Nanobody mutations against a baseplate J/gp47 family protein

The nanobody covers a largely helical, alanine-rich patch on a bacterial baseplate J/gp47 family protein. All structures and changes in binding described here are predictions, not measurements.

Target sequence: DAVRPVGSTFGVFAPVLVTANEAMATTTASGYKHAAIVALVQAAVQSYINGLVIGQTLPYTKLSQLAYGASPAVTNVTGITLNGGTADLTATNQQVIKAGTISVT

Starting nanobody: QVQLVESGGGLVRTGGSLRLSCAASGSFLAALPVKWYRQAPGLQREWIATITVEGEAEYASSVEGRFTGSRENEETVYLYLNNLEPEDTAVYYCEVYLRFLKRNYWGQGTQVTVSS

Computed backbone of the complex, before any changes:
């Protein structure tokens, strides 16, 4: 019958989700299909974000590293946003970041 | 959540042919080289073919001239198995390497059985 206080710190609850929406534009080396390279970058960004643990920050500049790391065919990355801006996305010890919309063009 | 799926295996007589397919859960296979392996009962997996992003193929000597890899569309990589022999009986796997995960991924395999 007891109602838990708002902001309970005890481990009986799943962490609160913090959604990361990101956007970026990529360029692709000749000899590669752009759409396939975009798909790899999307997978890389999504995999990294969804692998973050409770309390772990998603640095804004990590997004560019993820794109270049997805394939040697990524030659440039521009227009990167994280939740509409360029600030790092932080999480408290009761929050975990999860991927929302991962937009790569 | 990378998933690869091999299909097209089956039972054929010596001299027969099959077409194996490799597909991925995402639309990225066109950006990656695809390797084919097989594993006969009691043996280690054996590399048999690599199909490059450009669609060129390299083959192990045991299958060269009989097997042909191709990219006929952007979603699926094929391996044509011709003039099959009982020694080709194995589970066949496709494999990719994902740089961002620094690991290889394999499908569940597709069984090829060649009867005499």
């Amino acid at each position: 019958d007891a109602v838990r206080p708002v902001g309970s710190t005890f481990g009986v609850f799943a962490p609160v989700l913090v959604t990361a929406n990101e956007a970026m534009a990529t360029t692709t080396a000749s000899g590669y299909k752009h759409a396939a390279i975009v798909a790899l970058v999307q997978a890389a960004v999504q995999s990294y974000i969804n692998g973050l643990v409770i309390g772990q920050t998603l640095p804004y500049t990590k997004l560019s590293q993820l794109a270049y790391g997805a394939s040697p065919a990524v030659t440039n990355v521009t227009g990167i946003t994280l939740n509409g801006g360029t600030a790092d996305l932080t999480a408290t010890n009761q929050q975990v970041i999860k991927a929302g919309t991962i937009s790569v063009t | 959540q990378v998933q690869l799926v091999e299909s097209g295996g089956g039972l054929v007589r010596t001299g027969g042919s099959l077409r194996l397919s490799c597909a991925a859960s995402g639309s990225f296979l066109a950006a990656l080289p695809v390797k084919w392996y097989r594993q006969a009962p009691g043996l280690q997996r054996e590399w048999i073919a690599t199909i490059t992003v450009e669609g060129e193929a390299e083959y192990a000597s045991s299958v060269e001239g009989r097997f042909t890899g191709s990219r006929e569309n952007e979603e699926t990589v094929y391996l044509y198995l011709n003039n099959l022999e009982p020694e080709d009986t194995a589970v066949y796997y496709c494999e990719v390497y994902l740089r961002f995960l620094k690991r290889n991924y394999w499908g569940q395999g597709t069984q090829v059985t060649v009867s005499s």

Numbering runs sequentially along each chain and follows no antibody scheme. At the start, the binder's CDR1 sets Phe28 against target Ala39 and Leu40, Ala31 against target Ala36, and Leu32 against target Leu40. In CDR3, Arg99 meets target Pro72, and Phe100 covers target Ala43 and Ala44. CDR2 Val53 touches target Tyr32, and framework Glu74 forms a salt bridge with target Lys33. Each trial mutates the best design so far, called the template.

Trial 1. The Ala31Met+Arg99Leu variant is predicted to be a far worse binder than the template. Binder Ala31 rests on target Ala36 and Arg99 on target Pro72, but the variant has no reliable placement. Methionine may be too long for a spot where methyl groups meet, though the loss of arginine could also matter.

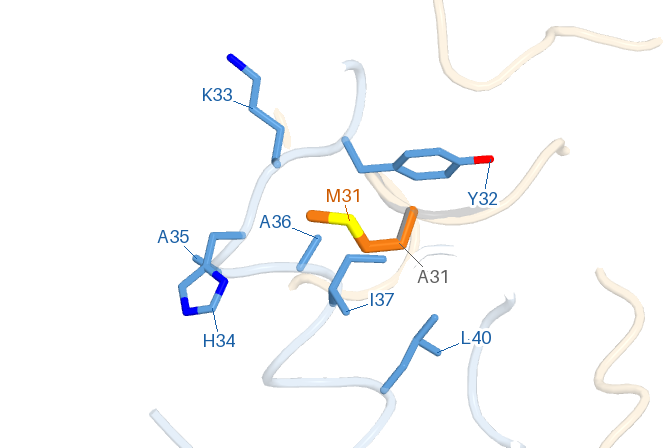
Ala31Met, overlaid on the template's pose near target Ala36 and Leu40, with the old side chain gray, the new one orange and target residues blue. These views use one predicted model apiece and draw its polar contacts as dashes; a bond that most other predictions lack is treated as absent in the text.

Trial 2. Phe28His+Phe100Asp is a variant to drop, with much poorer predicted binding. The binder's phenylalanines cover target Ala39, Leu40, Ala43 and Ala44, and no convincing complex emerges without them. These nonpolar residues offer no side-chain partner for histidine or aspartate, so burying either probably carries a cost.

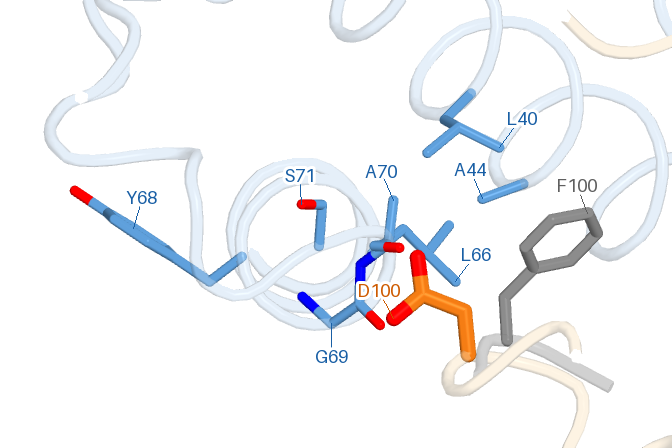
Phe100Asp, overlaid on the template's pose near target Leu40, Ala44 and Ala70.

Trial 3. With Ser27Met+Leu101Met, predicted binding deteriorates sharply. In the template, CDR1 Ser27 only grazes target Ala36 and Ala39, and CDR3 Leu101 grazes target Ser47. The variant cannot be positioned with confidence, and such light contacts do not explain why.

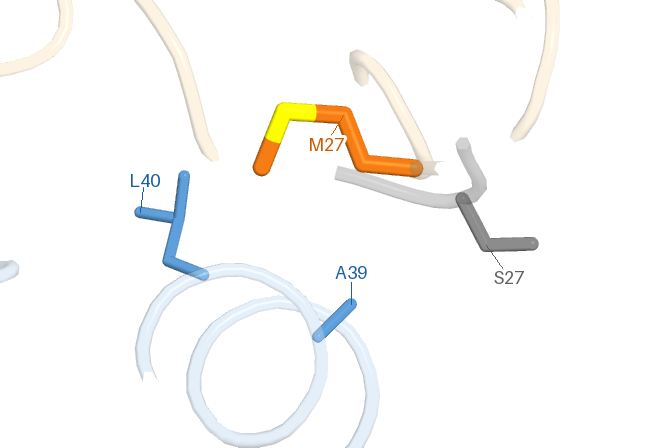
Ser27Met, overlaid on the template's pose beside target Ala39 and Leu40.

Trial 4. The Phe28Met+Arg103Gly variant is a stronger predicted binder than the template, and replaces it. Binder Met28 lies against target Ala39 and Leu40, as phenylalanine did, while CDR3 position 103 makes no lasting contact before or after. A flexible hydrophobic chain may fit the helix better than a rigid ring, or glycine may let CDR3 settle differently. The contacts do not decide between them.

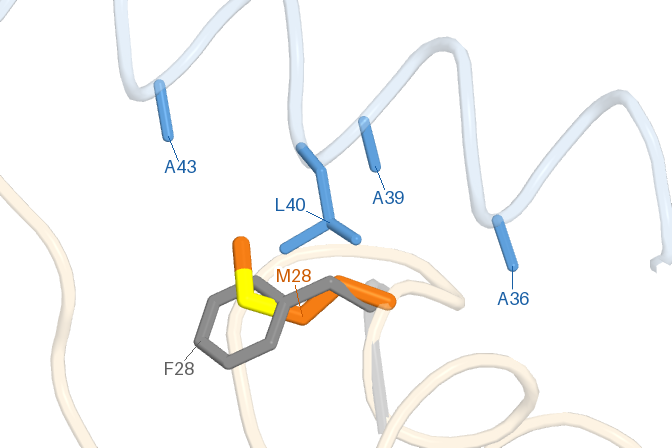
Phe28Met with target Ala36, Ala39, Leu40 and Ala43.

Trial 5. With Leu32Thr+Arg99Leu, the binder is expected to underperform the new template by a wide margin. No dependable arrangement replaces the contacts of binder Leu32 with target Leu40 and Arg99 with target Pro72. Shorter, more polar threonine is plausibly a poor partner for leucine, but Arg99Leu, shared with trial 1, is also a suspect.

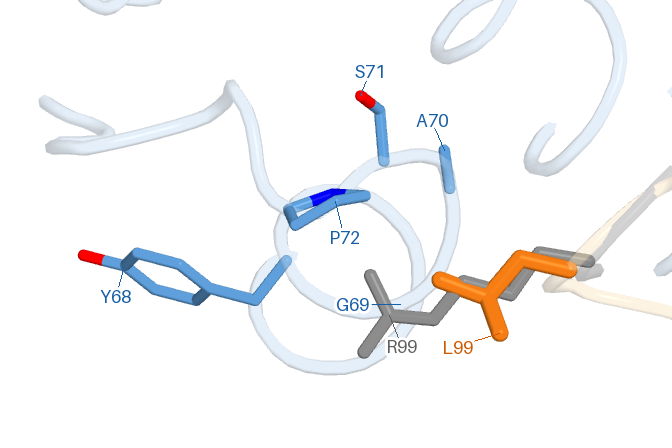
Arg99Leu near target Gly69, Ala70, Ser71 and Pro72.

Trial 6. Taken as a pair, Ser27Leu+Ala31Val appears to disfavor predicted binding strongly. Binder Ser27 skims target Ala35, Ala36 and Ala39, and Ala31 sits on target Ala36. With both enlarged, the placement becomes uncertain, suggesting that CDR1 has little spare room against this helix.

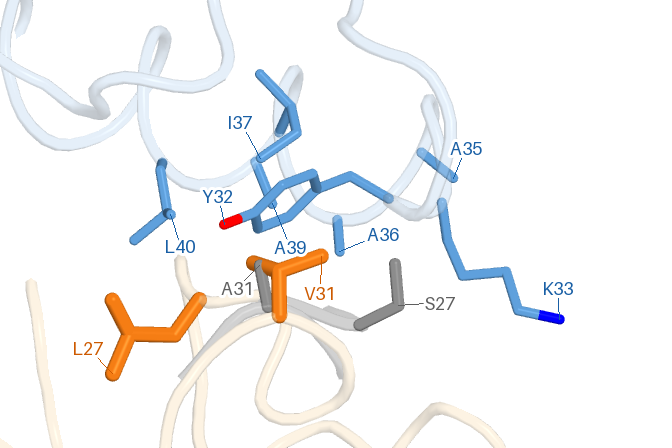
Ser27Leu and Ala31Val, overlaid on the template's pose near target Ala35, Ala36 and Ala39.

Trial 7. The Ser27Arg+Leu98Ile variant is modelled as a far worse binder than the template. Binder Arg27 brushes the same alanines as serine, adding a charge with no salt bridge. In CDR3, Ile98 gives up leucine's faint contact with target Leu40, and Met28 in CDR1 loses target Ala39. Branching closer to the backbone may keep isoleucine from reaching the surface.

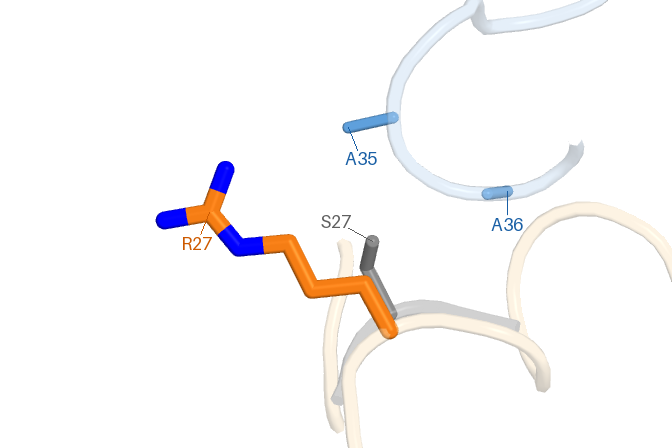
Ser27Arg beside target Ala35 and Ala36.

Trial 8. Arg99Leu+Phe100Tyr is set aside, as it is predicted to bind worse. Binder Leu99 touches target Gly69 in place of Pro72, Tyr100 keeps phenylalanine's contacts with target Ala43, Ala44 and Ala70, and Met28 loses target Ala39. The added hydroxyl brings no evident benefit. Leu99 is compatible with a defined complex here, so the mutations paired with it may have contributed to the larger losses in trials 1 and 5.

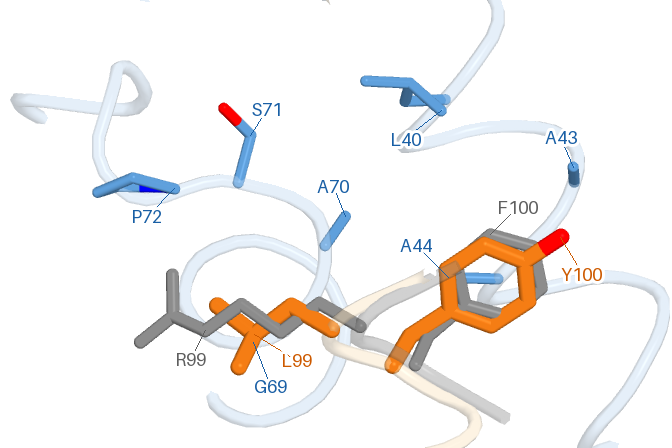
Arg99Leu and Phe100Tyr with target Ala43, Ala44, Gly69, Ala70 and Pro72.

Trial 9. With Ser27Pro+Phe100Val, predicted binding improves, and this variant becomes the template. Binder Pro27 sits firmly against target Ala35, Ala36 and Ala39, which serine only skimmed. Val100 leaves target Ala43 and Ala44 for Leu66 and Gly69, while keeping Ala70. Binder Val2, in the framework, and Met28 now reach target Ala43, and Leu98 closes on target Leu40, although Arg99 leaves target Pro72. Proline may stiffen CDR1 while supplying a compact nonpolar face, and valine may let its neighbors approach the helix. Neither can be credited alone.

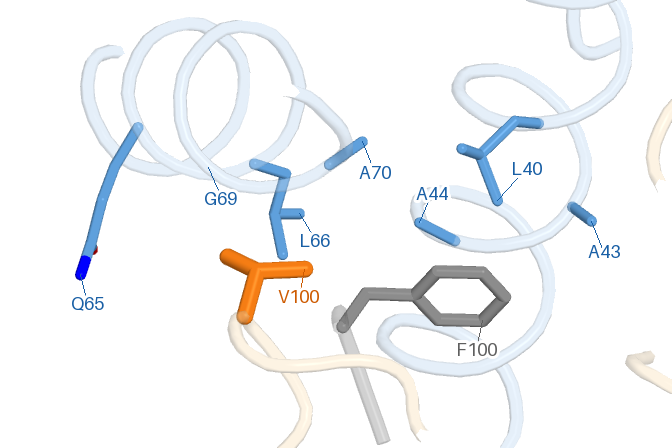
Phe100Val among target Ala43, Ala44, Leu66, Gly69 and Ala70.

Trial 10. The Leu32Tyr+Leu101Val variant is a much weaker predicted binder than the template. Binder Leu32 meets target Leu40, and Leu101 by now lies against target Ala44 and Tyr48, but the variant finds no well-defined position. Tyrosine may crowd the first site, or valine may fall short of the second.

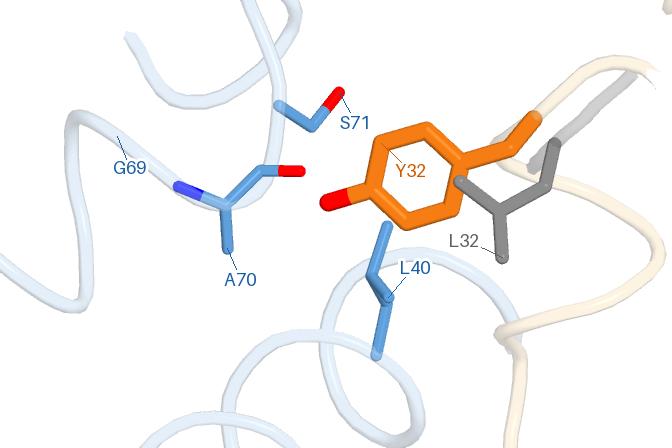
Binder Leu32Tyr, overlaid on the template's pose near target Leu40, Gly69 and Ala70.

Trial 11. With Val100Met+Leu101Met, the binder is computed to fall far short of the template. Binder Met100 touches target Ala44 and Gly69 but loses Leu66 and Ala70, while Met101 trades target Ala44 and Tyr48 for Ser47. Arg99 gains target Ser71 and Pro72, yet Val2 and Met28 lose target Ala43, and Leu98 loses target Leu40. Much of the packing from trial 9 is undone, suggesting that shape matters here as well as hydrophobicity.

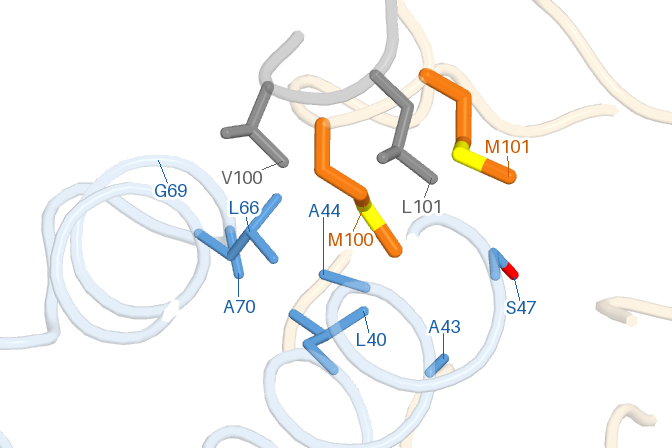
Val100Met and Leu101Met with target Ala44, Ser47, Leu66 and Gly69.

Trial 12. Together, Ala30Val+Leu101Phe appears to weigh heavily against predicted binding. CDR1 Val30 presses on target Lys33 and Ala36, where alanine only brushed Ala36, and Phe101 keeps target Ala44 but exchanges Tyr48 for Ser47. Binder Arg99 gains target Ala70 and Pro72, and Val100 forms a backbone hydrogen bond with target Gly69. However, Val2 and Met28 lose target Ala43, and Ala31 loses target Ala36. The larger side chains may make their local contacts by propping the binder away from the helix.

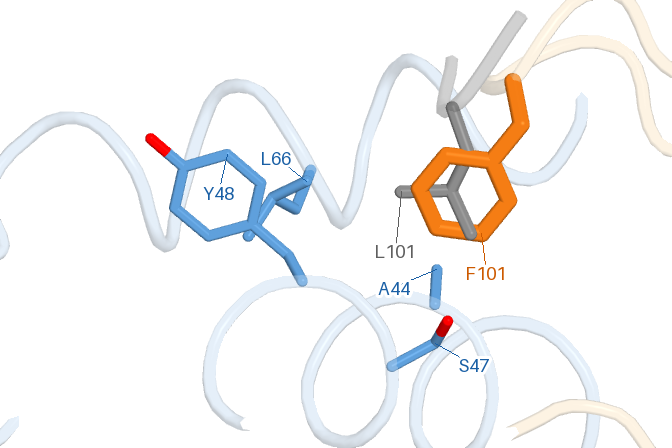
Leu101Phe with target Ala44, Ser47, Tyr48 and Leu66.

Trial 13. The Leu98Phe+Tyr105His variant is expected to bind the target far worse than the template. Binder Phe98 keeps leucine's contacts with target Leu40 and Ala44 and adds Ala43 and Ala70. CDR3 His105 loses tyrosine's slight touch on target Ser47, a residue that Leu101 now meets and that forms a backbone hydrogen bond with binder Gln1. Val2 loses target Ala43, perhaps displaced by the new ring, but these mostly added contacts do not account for so large a decline.

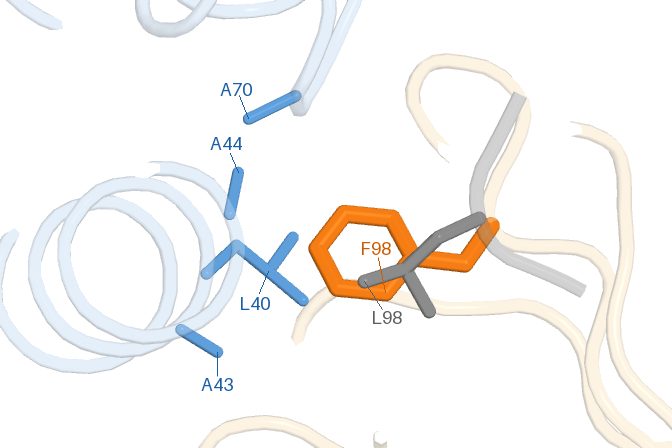
Leu98Phe with target Leu40, Ala43, Ala44 and Ala70.

Trial 14. Pro27Tyr+Leu98Ile is dropped, with much worse predicted binding. Binder Pro27 fits against target Ala35, Ala36 and Ala39, and Leu98 against target Leu40 and Ala44, whereas the variant has no trustworthy placement. Tyrosine adds bulk and removes proline's backbone restraint, and isoleucine may reach poorly, as suspected in trial 7.

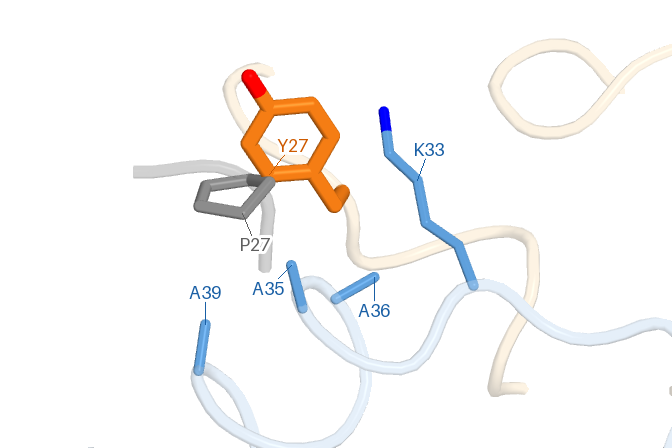
Pro27Tyr near target Lys33, Ala35, Ala36 and Ala39.

Trial 15. With Pro27Leu+Tyr105Arg, predicted binding deteriorates greatly. The mutations replace binder Pro27 on the target's alanines and Tyr105 at the edge of target Ser47, and the complex becomes poorly defined. Leucine at 27 also accompanies a large loss in trial 6, which hints at a poor fit, though Arg105 may share the blame.

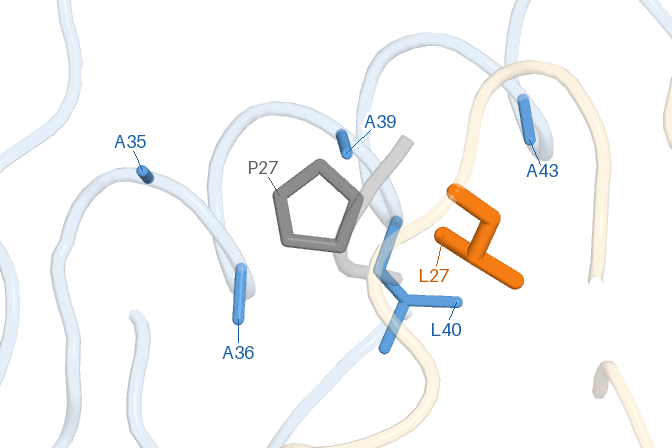
Pro27Leu, overlaid on the template's pose near target Ala35, Ala36 and Ala39.

Trial 16. The Met28Ile+Val100Phe variant is a weaker predicted binder than the template. Binder Ile28 holds target Ala39 and Leu40 but not Ala43. Phe100 leaves target Leu66 and Gly69 to cover Ala43, Ala44 and Ser47, keeping Ala70. The binder shifts, with Arg99 regaining target Pro72, Val2 losing target Ala43, and Pro27 losing target Ala35 and Ala36. The restored ring seems to claim surface that other binder residues had used.

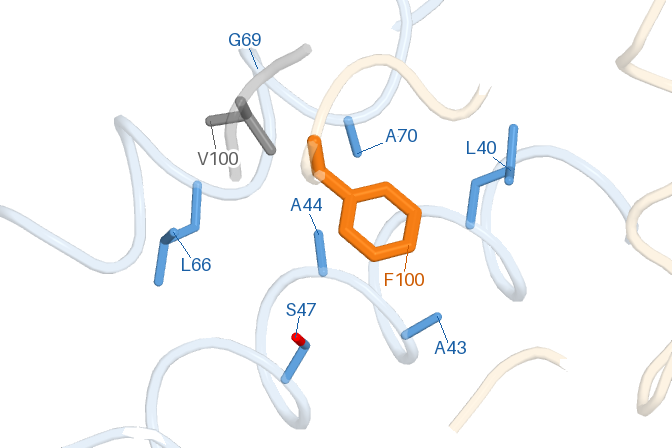
Val100Phe with target Ala43, Ala44, Ser47, Leu66 and Ala70.

Trial 17. With Pro27Ile+Val100Trp, the binder is predicted to underperform the template. Binder Ile27 meets target Leu40 instead of the alanines, and Trp100 spreads over target Leu40, Ala43, Ala44 and Ala70, leaving Leu66 and Gly69. The binder shifts here too: Met28 exchanges target Leu40 and Ala43 for Ala36, Val2 loses target Ala43, Val53 reaches target Tyr32, and Arg99 meets target Ser71. As in trial 16, a large ring at 100 may force a less favorable seating.

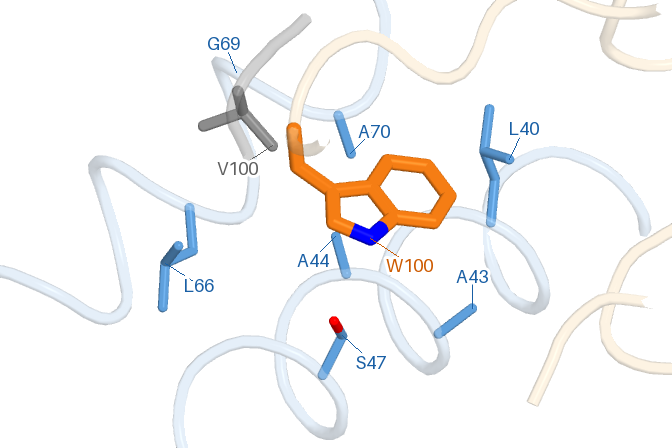
Val100Trp with target Leu40, Ala43, Ala44, Leu66 and Ala70.

The best design overall comes from trial 9 and carries Ser27Pro+Phe28Met+Phe100Val+Arg103Gly. It is predicted to bind far better than the starting nanobody, with moderate confidence in the modelled interface.

Final nanobody: QVQLVESGGGLVRTGGSLRLSCAASGPMLAALPVKWYRQAPGLQREWIATITVEGEAEYASSVEGRFTGSRENEETVYLYLNNLEPEDTAVYYCEVYLRVLKGNYWGQGTQVTVSS

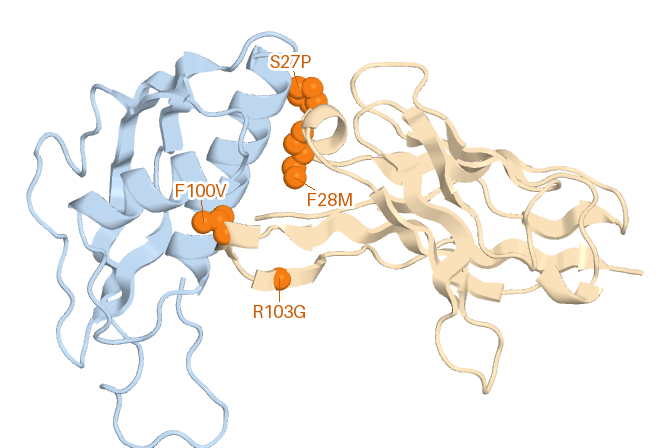
The final complex, with the target pale blue, the binder pale orange and side chains that differ from the start shown as orange spheres.

The predictions favor close, nonpolar packing against this target's helices, although every mutation comes in a pair, so preferences at single positions are inferences. In CDR1, they favor compact Pro27 on target Ala35, Ala36 and Ala39, flexible Met28 across target Ala39, Leu40 and Ala43, small Ala31 on target Ala36, and Leu32 against target Leu40. In CDR3, they favor Leu98 on target Leu40 and Ala44, short, branched Val100 on target Leu66, Gly69 and Ala70, and Leu101 on target Ala44 and Tyr48. The framework contributes Val2 on target Ala43 and the salt bridge from Glu74 to target Lys33. Gly103 is carried along without a steady contact.

The same predictions argue against long or bulky side chains at binder position 27, enlarging Ala30 or Ala31, placing rings or a charge at 100, and replacing the leucines at 32, 98 and 101, even with other hydrophobic residues. Extra contacts are a poor guide, since several variants add them and still have weaker predicted binding. The favored side chains are those that fit their own sites while leaving CDR1, CDR3 and Val2 seated on the target together.